Interviewer: The site on this phosphoenolpyruvate guanylyltransferase from a Chloroflexia bacterium combines an exposed strand, greasy helical surfaces and opposite charges side by side. How does a 72-residue minibinder satisfy them all?

The target sequence is: MTRTSVVIPIRGLHGGKSRLSTLLNPSERAMLIASMATGVIDAVKESEVAESILVVSREPDLFHHLGASTRDVTLLLQSDQSIGLNQAIDLGRRAALERDAERMLILSADMPLLTARAVSKFLRQDATTDVVLGTDGAGLGTNALVLQGRTVISRFTFHFGVDSRRLHREEAGRIGASYRERCTREIALDLDTPDDWTMLSEEMRRQLLIPTIAPRQPSIGAARTAPVAVLERA

The starting binder is: MIIEVKFKGKNPRKKAKEYIEKIYKKYKVLFEPKMEGYEKGLKYIIFKFLVEENGEKFYIKVTIVLTESQIR

Folding the sequences together gives this model.
Amino acid sequence: MTRTSVVIPIRGLHGGKSRLSTLLNPSERAMLIASMATGVIDAVKESEVAESILVVSREPDLFHHLGASTRDVTLLLQSDQSIGLNQAIDLGRRAALERDAERMLILSADMPLLTARAVSKFLRQDATTDVVLGTDGAGLGTNALVLQGRTVISRFTFHFGVDSRRLHREEAGRIGASYRERCTREIALDLDTPDDWTMLSEEMRRQLLIPTIAPRQPSIGAARTAPVAVLERA
Amino acid sequence: MIIEVKFKGKNPRKKAKEYIEKIYKKYKVLFEPKMEGYEKGLKYIIFKFLVEENGEKFYIKVTIVLTESQIR
């Protein structure tokens, strides 16, 4: 079994998805971000591929808002000196190497269709390839990235952002790493624009805005109706 | 209310583990986010336990401070 660290950068719940502000108010956008993030975390947990699940964020209270899905997940606190997505992923790399990871998988938190099966397949389908990239629907970005082996993990320079598919392909070439790209439905769909939102089924849109983020609390039981009756606690 | 405990120096992980075991024995642990961070050449591992005792809920924050040599 390949010792795998999964890294999921999450900027935060508030102020995000601004392109959706014409369709969703700030509270709805926060719920959407939390729903997608917990969905991605749960997909990784259910796939059982990860020795470690590492969420990188500047928000120290993030896990209180995501709830029970964060059990057995580590929050890596990104400092003010290391602002940005690529810096967040660099922090994830540091933590992965400290855990003796032999493989690193970086996943966007914005993939509402991601399943455990899709995660497992993405890793198994190209298991002998040094760098595997899952692109977005436009074929320009990077929604998933696999780095296989400690040398590749250590040497790869992250270029998330504009044109990241091309830049990551060039980076694999620069370090002499074998490279494969995939475009699969579950990874390619990242929810960012009004068009993305309106393309989802009504059922999916409803599910993403249901407050299903209430913490799973094995010691309280469900419903937050512990012996103190109606005490609602995060 | 939050109780804060910090472990550093010799064997900080072992000392913290022993303390955390006592938390699980004494309290009902409701939520236990784990956090890590780096500052000024040190690594911080932070557990922020939400616990309940006699119907009252509070936090116990356990911080482990590691030097560079202790990270491995």
């Amino acid at each position: 079994m390949t010792r795998t660290s999964v890294v999921i950068p999450i900027r935060g719940l508030h102020g995000g998805k601004s392109r959706l502000s014409t369709l969703l108010n700030p509270s709805e956008r926060a719920m959407l971000i939390a729903s997608m993030a917990t969905g991605v975390i749960d997909a990784v947990k259910e796939s059982e591929v990860a020795e470690s699940i590492l969420v990188v964020s500047r928000e120290p209270d993030l896990f209180h808002h995501l709830g029970a899905s964060t059990r057995d997940v580590t929050l890596l606190l990104q400092s003010d000196q290391s602002i940005g997505l690529n810096q967040a992923i660099d922090l994830g790399r540091r933590a992965a190497l400290e855990r003796d990871a032999e493989r690193m998988l970086i996943l966007s938190a914005d993939m509402p269709l991601l399943t455990a099966r899709a995660v497992s397949k993405f890793l198994r389908q190209d298991a002998t390839t040094d760098v595997v990239l899952g692109t977005d629907g436009a074929g320009l970005g990077t929604n998933a990235l696999v780095l296989q082996g400690r040398t590749v993990i250590s040497r790869f320079t992250f270029h998330f952002g504009v044109d990241s598919r091309r830049l990551h392909r060039e980076e694999a070439g620069r370090i002499g790493a074998s490279y494969r790209e995939r475009c699969t439905r579950e990874i390619a769909l990242d929810l960012d624009t009004p068009d993305d939102w309106t393309m989802l089924s009504e059922e999916m849109r409803r599910q993403l805005l249901i407050p299903t983020i209430a913490p799973r609390q094995p010691s309280i039981g469900a419903a937050r109706t512990a012996p103190v009756a109606v005490l609602e606690r995060a | 209310m939050i109780i804060e405990v910090k472990f550093k120096g010799k064997n900080p992980r072992k000392k913290a583990k022993e303390y955390i075991e006592k938390i699980y024995k004494k309290y009902k642990v409701l939520f236990e986010p784990k956090m890590e961070g780096y500052e000024k050449g040190l690594k911080y591992i932070i557990f922020k336990f939400l616990v309940e005792e006699n119907g009252e809920k509070f936090y116990i924050k356990v911080t482990i401070v590691l030097t560079e040599s202790q990270i491995r």

Designer: It begins by pairing its second strand with the target's, through backbone hydrogen bonds from binder Lys34 and Glu36 to target Leu75 and Leu77. Side chains reach the helices on either side. Every structure and outcome here is computed rather than measured. Each mutant is compared with the parent, the best design so far.

Interviewer: Describe the change in predicted affinity from L30S/P33L/Y38E.

Designer: It falls sharply, and no reliable complex emerges. Binder Leu30 has no lasting contact, but Pro33 rests on target Phe63, and Tyr38 lies against target Leu91, Arg94 and Glu98, hydrogen-bonding to the last. Glutamate would replace that ring with a negative charge beside another. That is a plausible cause, though the swaps aren't separated.

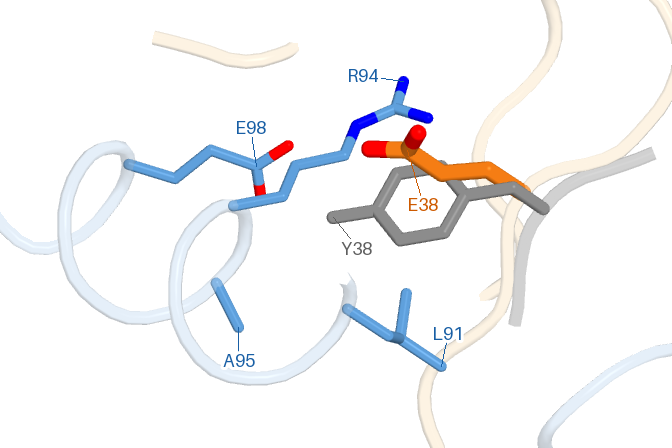
Y38E overlaid on the parent's pose near target Leu91, Arg94 and Glu98, with the old side chain gray, the new one orange and target residues blue. Here and below, any dashes link polar atoms that lie close in one sampled model; the text counts only contacts that most of the models share.

Interviewer: Would F31N/K43L/L50M bind less well than the parent?

Designer: Yes, far less well by prediction, with no dependable pose. Binder Phe31 covers target Phe63, His64 and Gly67, while binder Lys43 forms a salt bridge with target Glu98. Asparagine offers little hydrophobic surface and leucine has no charge, so either could hurt. Binder Leu50 has no regular contact to lose.

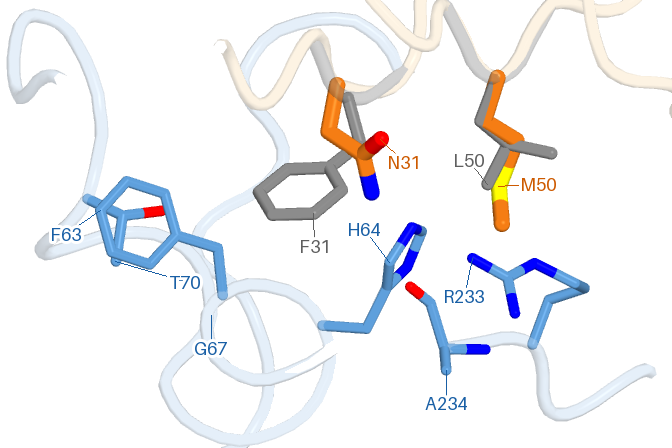
F31N and L50M overlaid on the parent's pose, with target Phe63, His64, Gly67 and Arg233.

Interviewer: I'm tempted to drop E32L/Y59A/I71V. Would I miss a better binder?

Designer: No, predicted binding collapses and the placement becomes uncertain. Binder Tyr59, on the fourth strand, touches and hydrogen-bonds to target His64, which alanine's methyl group can't reproduce. Valine also shortens binder Ile71, a loop residue against target Glu98, while binder Glu32 has no stable partner. The blame can't be assigned to one swap.

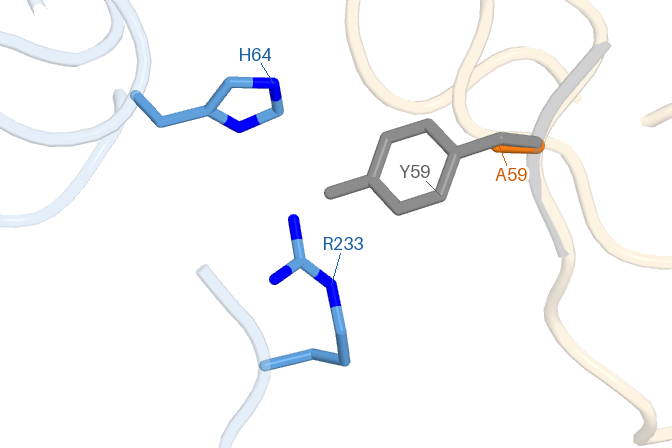
Y59A overlaid on the parent's pose, with target His64 and Arg233.

Interviewer: What does F31M do to predicted affinity?

Designer: It drops steeply, leaving no trustworthy pose. Methionine is still hydrophobic, but it is narrow and flexible. I infer that target Phe63, His64 and Gly67 suit the broad, flat face of the binder's phenylalanine, especially as glycine leaves room for a ring to approach the helix.

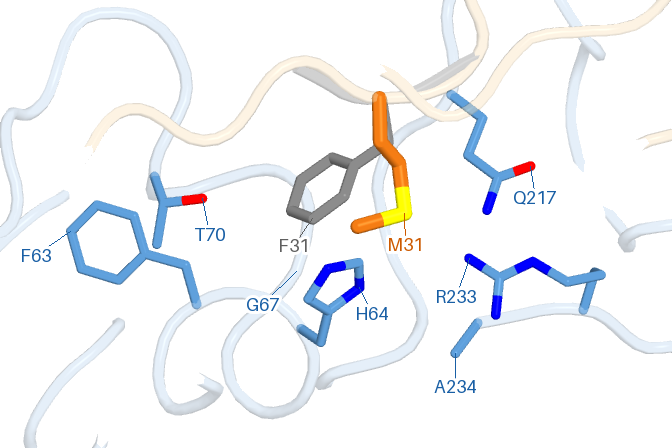
F31M overlaid on the parent's pose, with target Phe63, His64, Gly67 and Thr70.

Interviewer: Would G37L weaken binding?

Designer: No, it is predicted to bind better, and it becomes the parent. Binder Gly37, on the pairing strand, only grazes target Leu77, whereas leucine settles against it. A side chain adds buried surface and may also steady the strand, since glycine is so flexible. The pose moves too, so the gain may not be wholly local.

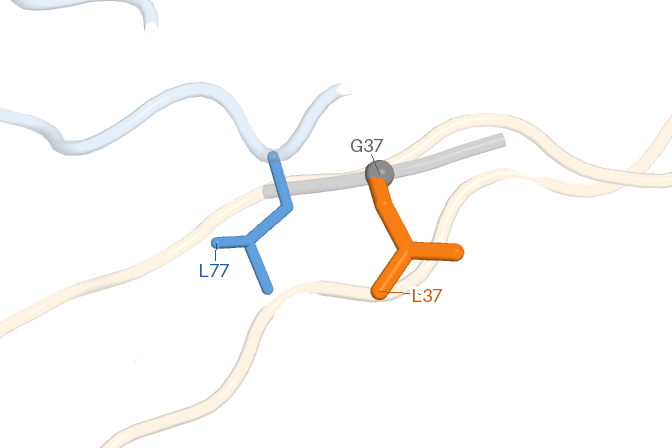
G37L beside target Leu77.

Interviewer: Would I lose a better binder by skipping K43E?

Designer: No, expected binding is far weaker, with no convincing pose. Binder Lys43, on the third strand, leans on target Glu98 and forms a salt bridge with it, despite the like charge of target Arg99 nearby. Glutamate might suit the arginine, but it would repel Glu98, which appears to be the partner that matters.

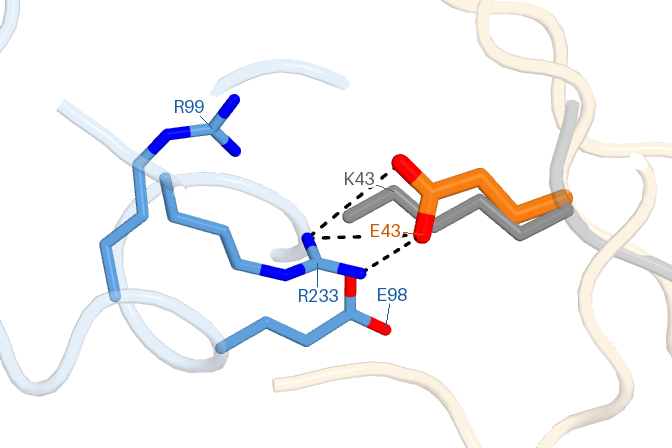
K43E with target Glu98, Arg99 and Arg233.

Interviewer: How does predicted affinity respond to F31L?

Designer: It falls a long way, and the binder has no assured placement. Branched leucine fails to replace the ring on target Phe63, His64 and Gly67, just as methionine does. Hydrophobicity alone seems insufficient there.

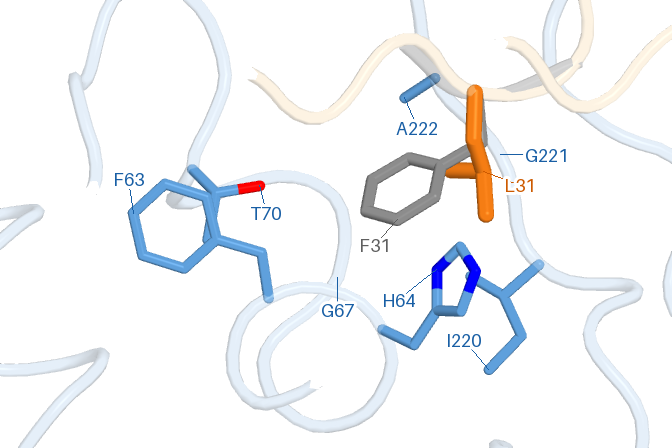
F31L overlaid on the parent's pose, with target Phe63, His64, Gly67 and Ile220.

Interviewer: Would L37R/K40D/K57R bind less well than the parent?

Designer: No, the prediction improves, and all three swaps carry forward. Binder Arg37 keeps the contact with target Leu77, presumably through its hydrocarbon stem. Binder positions 40, in a loop, and 57, on the fourth strand, make no persistent contact before or after. The pose shifts, and the contacts don't explain the gain.

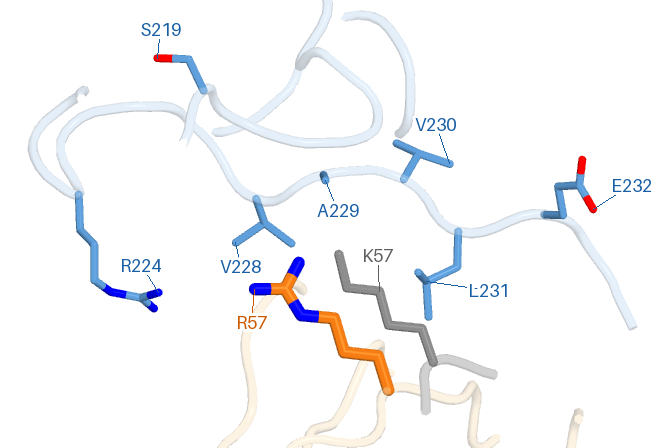
K57R with target Ser219, Arg224, Val228 and Leu231.

Interviewer: Suppose I leave out K6E. Am I passing up a better binder?

Designer: No, predicted binding is about the same, so the parent stays. Neither lysine nor glutamate engages the target consistently from this spot on the binder's first strand. The pose changes, but the charge reversal seems tolerated.

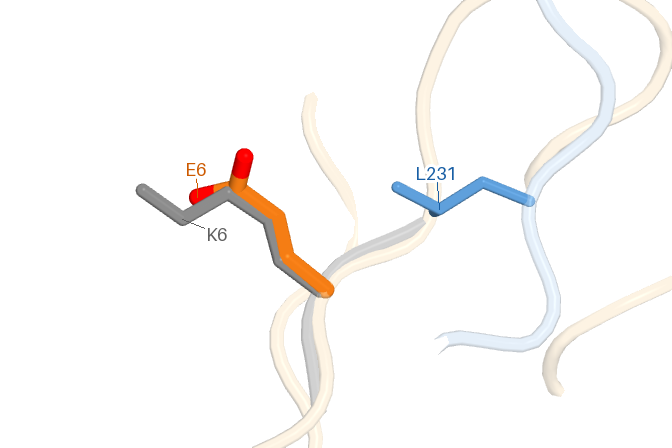
K6E near target Leu231, with the parent laid onto the new pose.

Interviewer: Describe the predicted effect of I2V/M35F/L50W.

Designer: Affinity is modelled to fall heavily. Binder Phe35 touches target Leu75 and Leu77 as methionine does. Binder Val2 now brushes target Ile220 and Ala226, and Trp50 gains contact with target His64 and the tail from Pro215 to Pro218. Those additions don't explain a loss. The larger rings may fit awkwardly, but neither is tested alone.

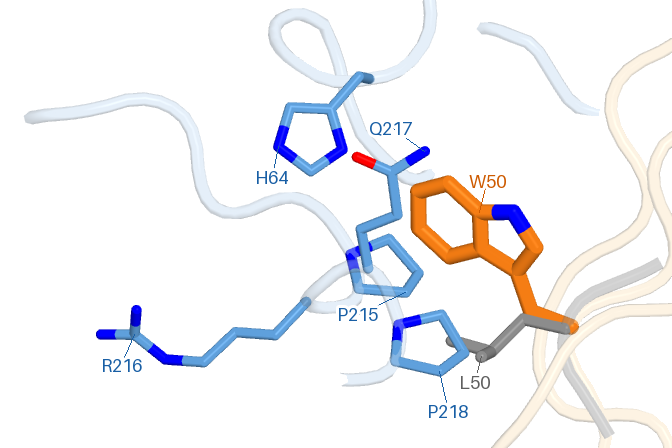
L50W with target His64 and Pro215 through Pro218, with the parent laid onto the new pose.

Interviewer: Would F47Y bind less well?

Designer: Yes, much less well in the prediction. Neither ring has a lasting target contact from this position on the binder's third strand, yet the pose moves. Perhaps the added hydroxyl disturbs the binder's own packing; the interface offers no explanation.

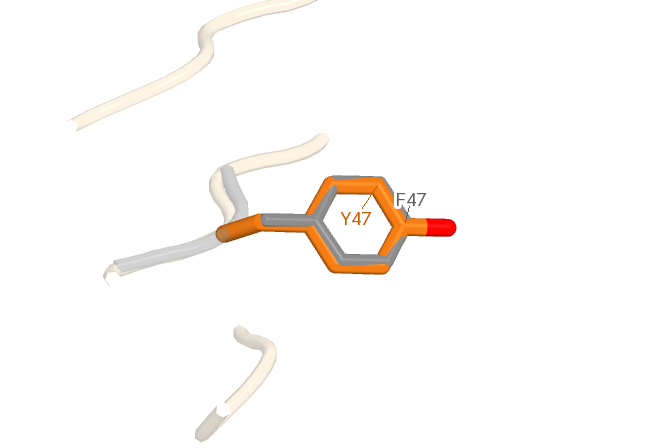
F47Y with the parent laid onto the new pose and no target residue close enough to draw.

Interviewer: I'm inclined to drop L50G. Would that cost me a better binder?

Designer: No, computed binding declines severely and no credible pose remains. Binder Leu50 has no sustained target contact in this parent, so the effect may be indirect. Glycine removes the side chain and loosens the backbone, which could unsettle the third strand.

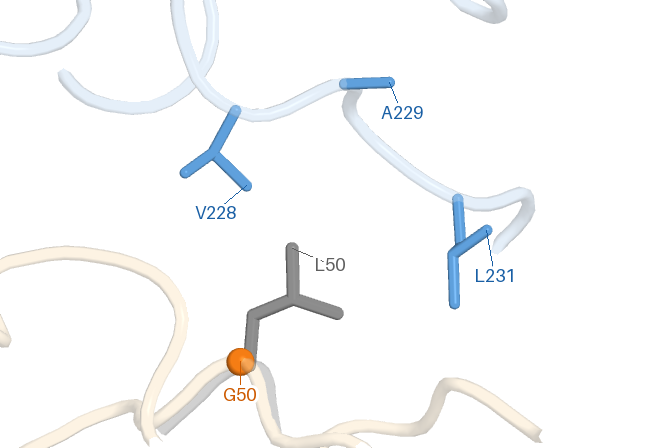
L50G overlaid on the parent's pose, with target Val228, Ala229 and Leu231.

Interviewer: What happens to predicted affinity with E36D?

Designer: It plunges, and the complex becomes uncertain. Binder Glu36 hydrogen-bonds through its backbone to target Leu75 and Leu77, lies against Thr74 and Leu76, and forms a salt bridge with Arg99. Aspartate keeps the charge but is a carbon shorter and less comfortable in strands. It probably compromises both the reach and the pairing.

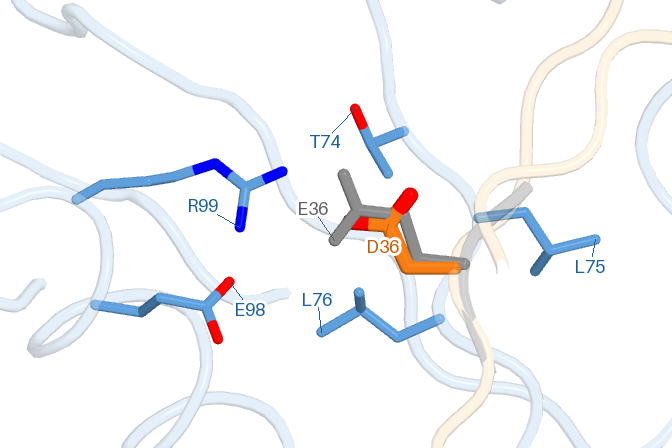
E36D overlaid on the parent's pose, with target Thr74, Leu75, Leu76 and Arg99.

Interviewer: Would F31Q/Y38R/K48L be a weaker binder than the parent?

Designer: Yes, far weaker by prediction, without a reliable pose. The binder gives up the rings on both sides of the paired strands: Phe31 at target Phe63, and Tyr38 at target Leu91 and Glu98. Arginine might attract Glu98 but would also face target Arg94. Binder Lys48 only skims target Asp61 and His64. Other swaps at 31 suggest that losing phenylalanine could be enough.

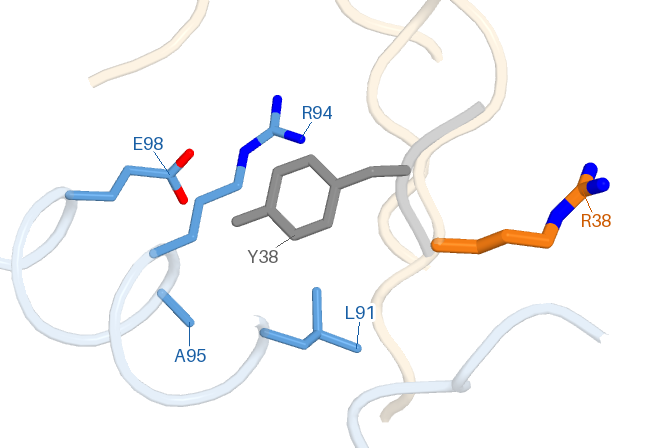
Y38R overlaid on the parent's pose, with target Leu91, Arg94, Ala95 and Glu98.

Interviewer: If I set F31W aside, do I miss a better binder?

Designer: No, predicted binding declines, though less drastically than with methionine or leucine. Binder Trp31 keeps target Phe63 and His64, reaches Pro215 and hydrogen-bonds to Thr70, but loses Gly67 as the pose shifts. An aromatic face seems to preserve docking, while the larger ring apparently fits less snugly.

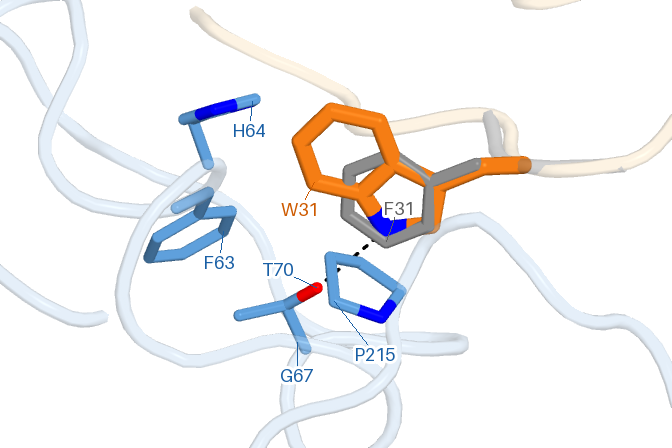
F31W with target Phe63, His64, Gly67, Thr70 and Pro215, with the parent laid onto the new pose.

Interviewer: Describe the change in predicted affinity from I2E/P33A/T67I.

Designer: It rises, and this mutant becomes the parent. Binder Glu2 lightly touches target Arg224, Thr225 and Ala226, where isoleucine has no regular contact. Binder Ala33 keeps proline's contact with target Phe63, and loop position 67 of the binder stays unengaged. Attraction to the arginine could help, as could relieving the strand of proline, but no swap earns the credit alone.

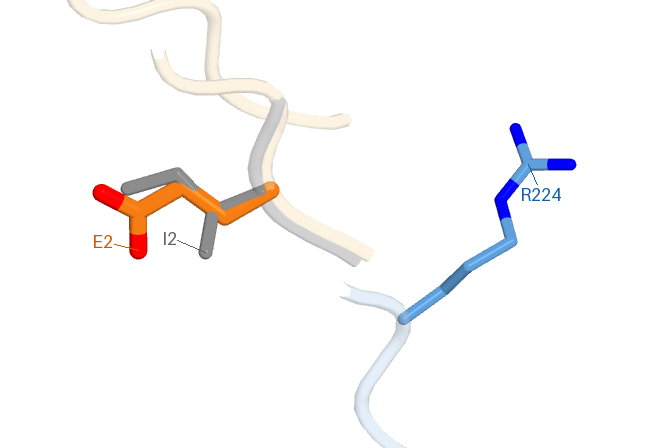
I2E near target Arg224, with the parent laid onto the new pose.

Interviewer: Which design is best overall?

Designer: That one, carrying I2E/P33A/G37R/K40D/K57R/T67I relative to the start. It is predicted to bind far better than the starting binder, with a confidently modelled interface.

Its sequence is: MEIEVKFKGKNPRKKAKEYIEKIYKKYKVLFEAKMERYEDGLKYIIFKFLVEENGERFYIKVTIVLIESQIR

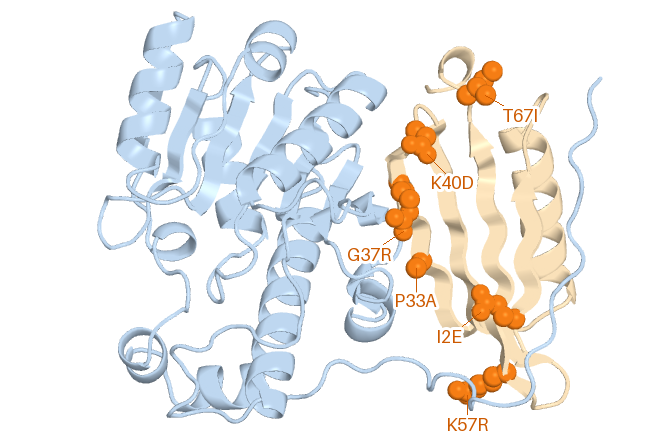
The whole final complex, with the target pale blue, the binder pale orange and side chains that differ from the start as orange spheres.

Interviewer: So what does this target want from a binder?

Designer: The predictions favor a strand paired with target Leu75 and Leu77, with binder Met35 against those leucines and a substantial side chain at 37, leucine or arginine. They favor phenylalanine at binder position 31 for the Phe63 helix of the target, glutamate at 36 for target Arg99, and lysine at 43 for target Glu98. Binder Tyr38 and Tyr59 supply packing and hydrogen bonds and look worth keeping, though they are only changed in combinations.

Around that core, the best model has salt bridges from binder Lys48 to target Asp61 and from binder Arg72 to target Asp100. Binder Leu50, Arg57, Tyr59 and the first strand also meet the target's tail, though these contacts aren't individually shown to help.

The predictions argue against replacing binder Phe31, shortening Glu36 or reversing the charge of Lys43. They also warn against tyrosine at 47 and glycine at 50, where residues with no lasting target contact in the parent still matter.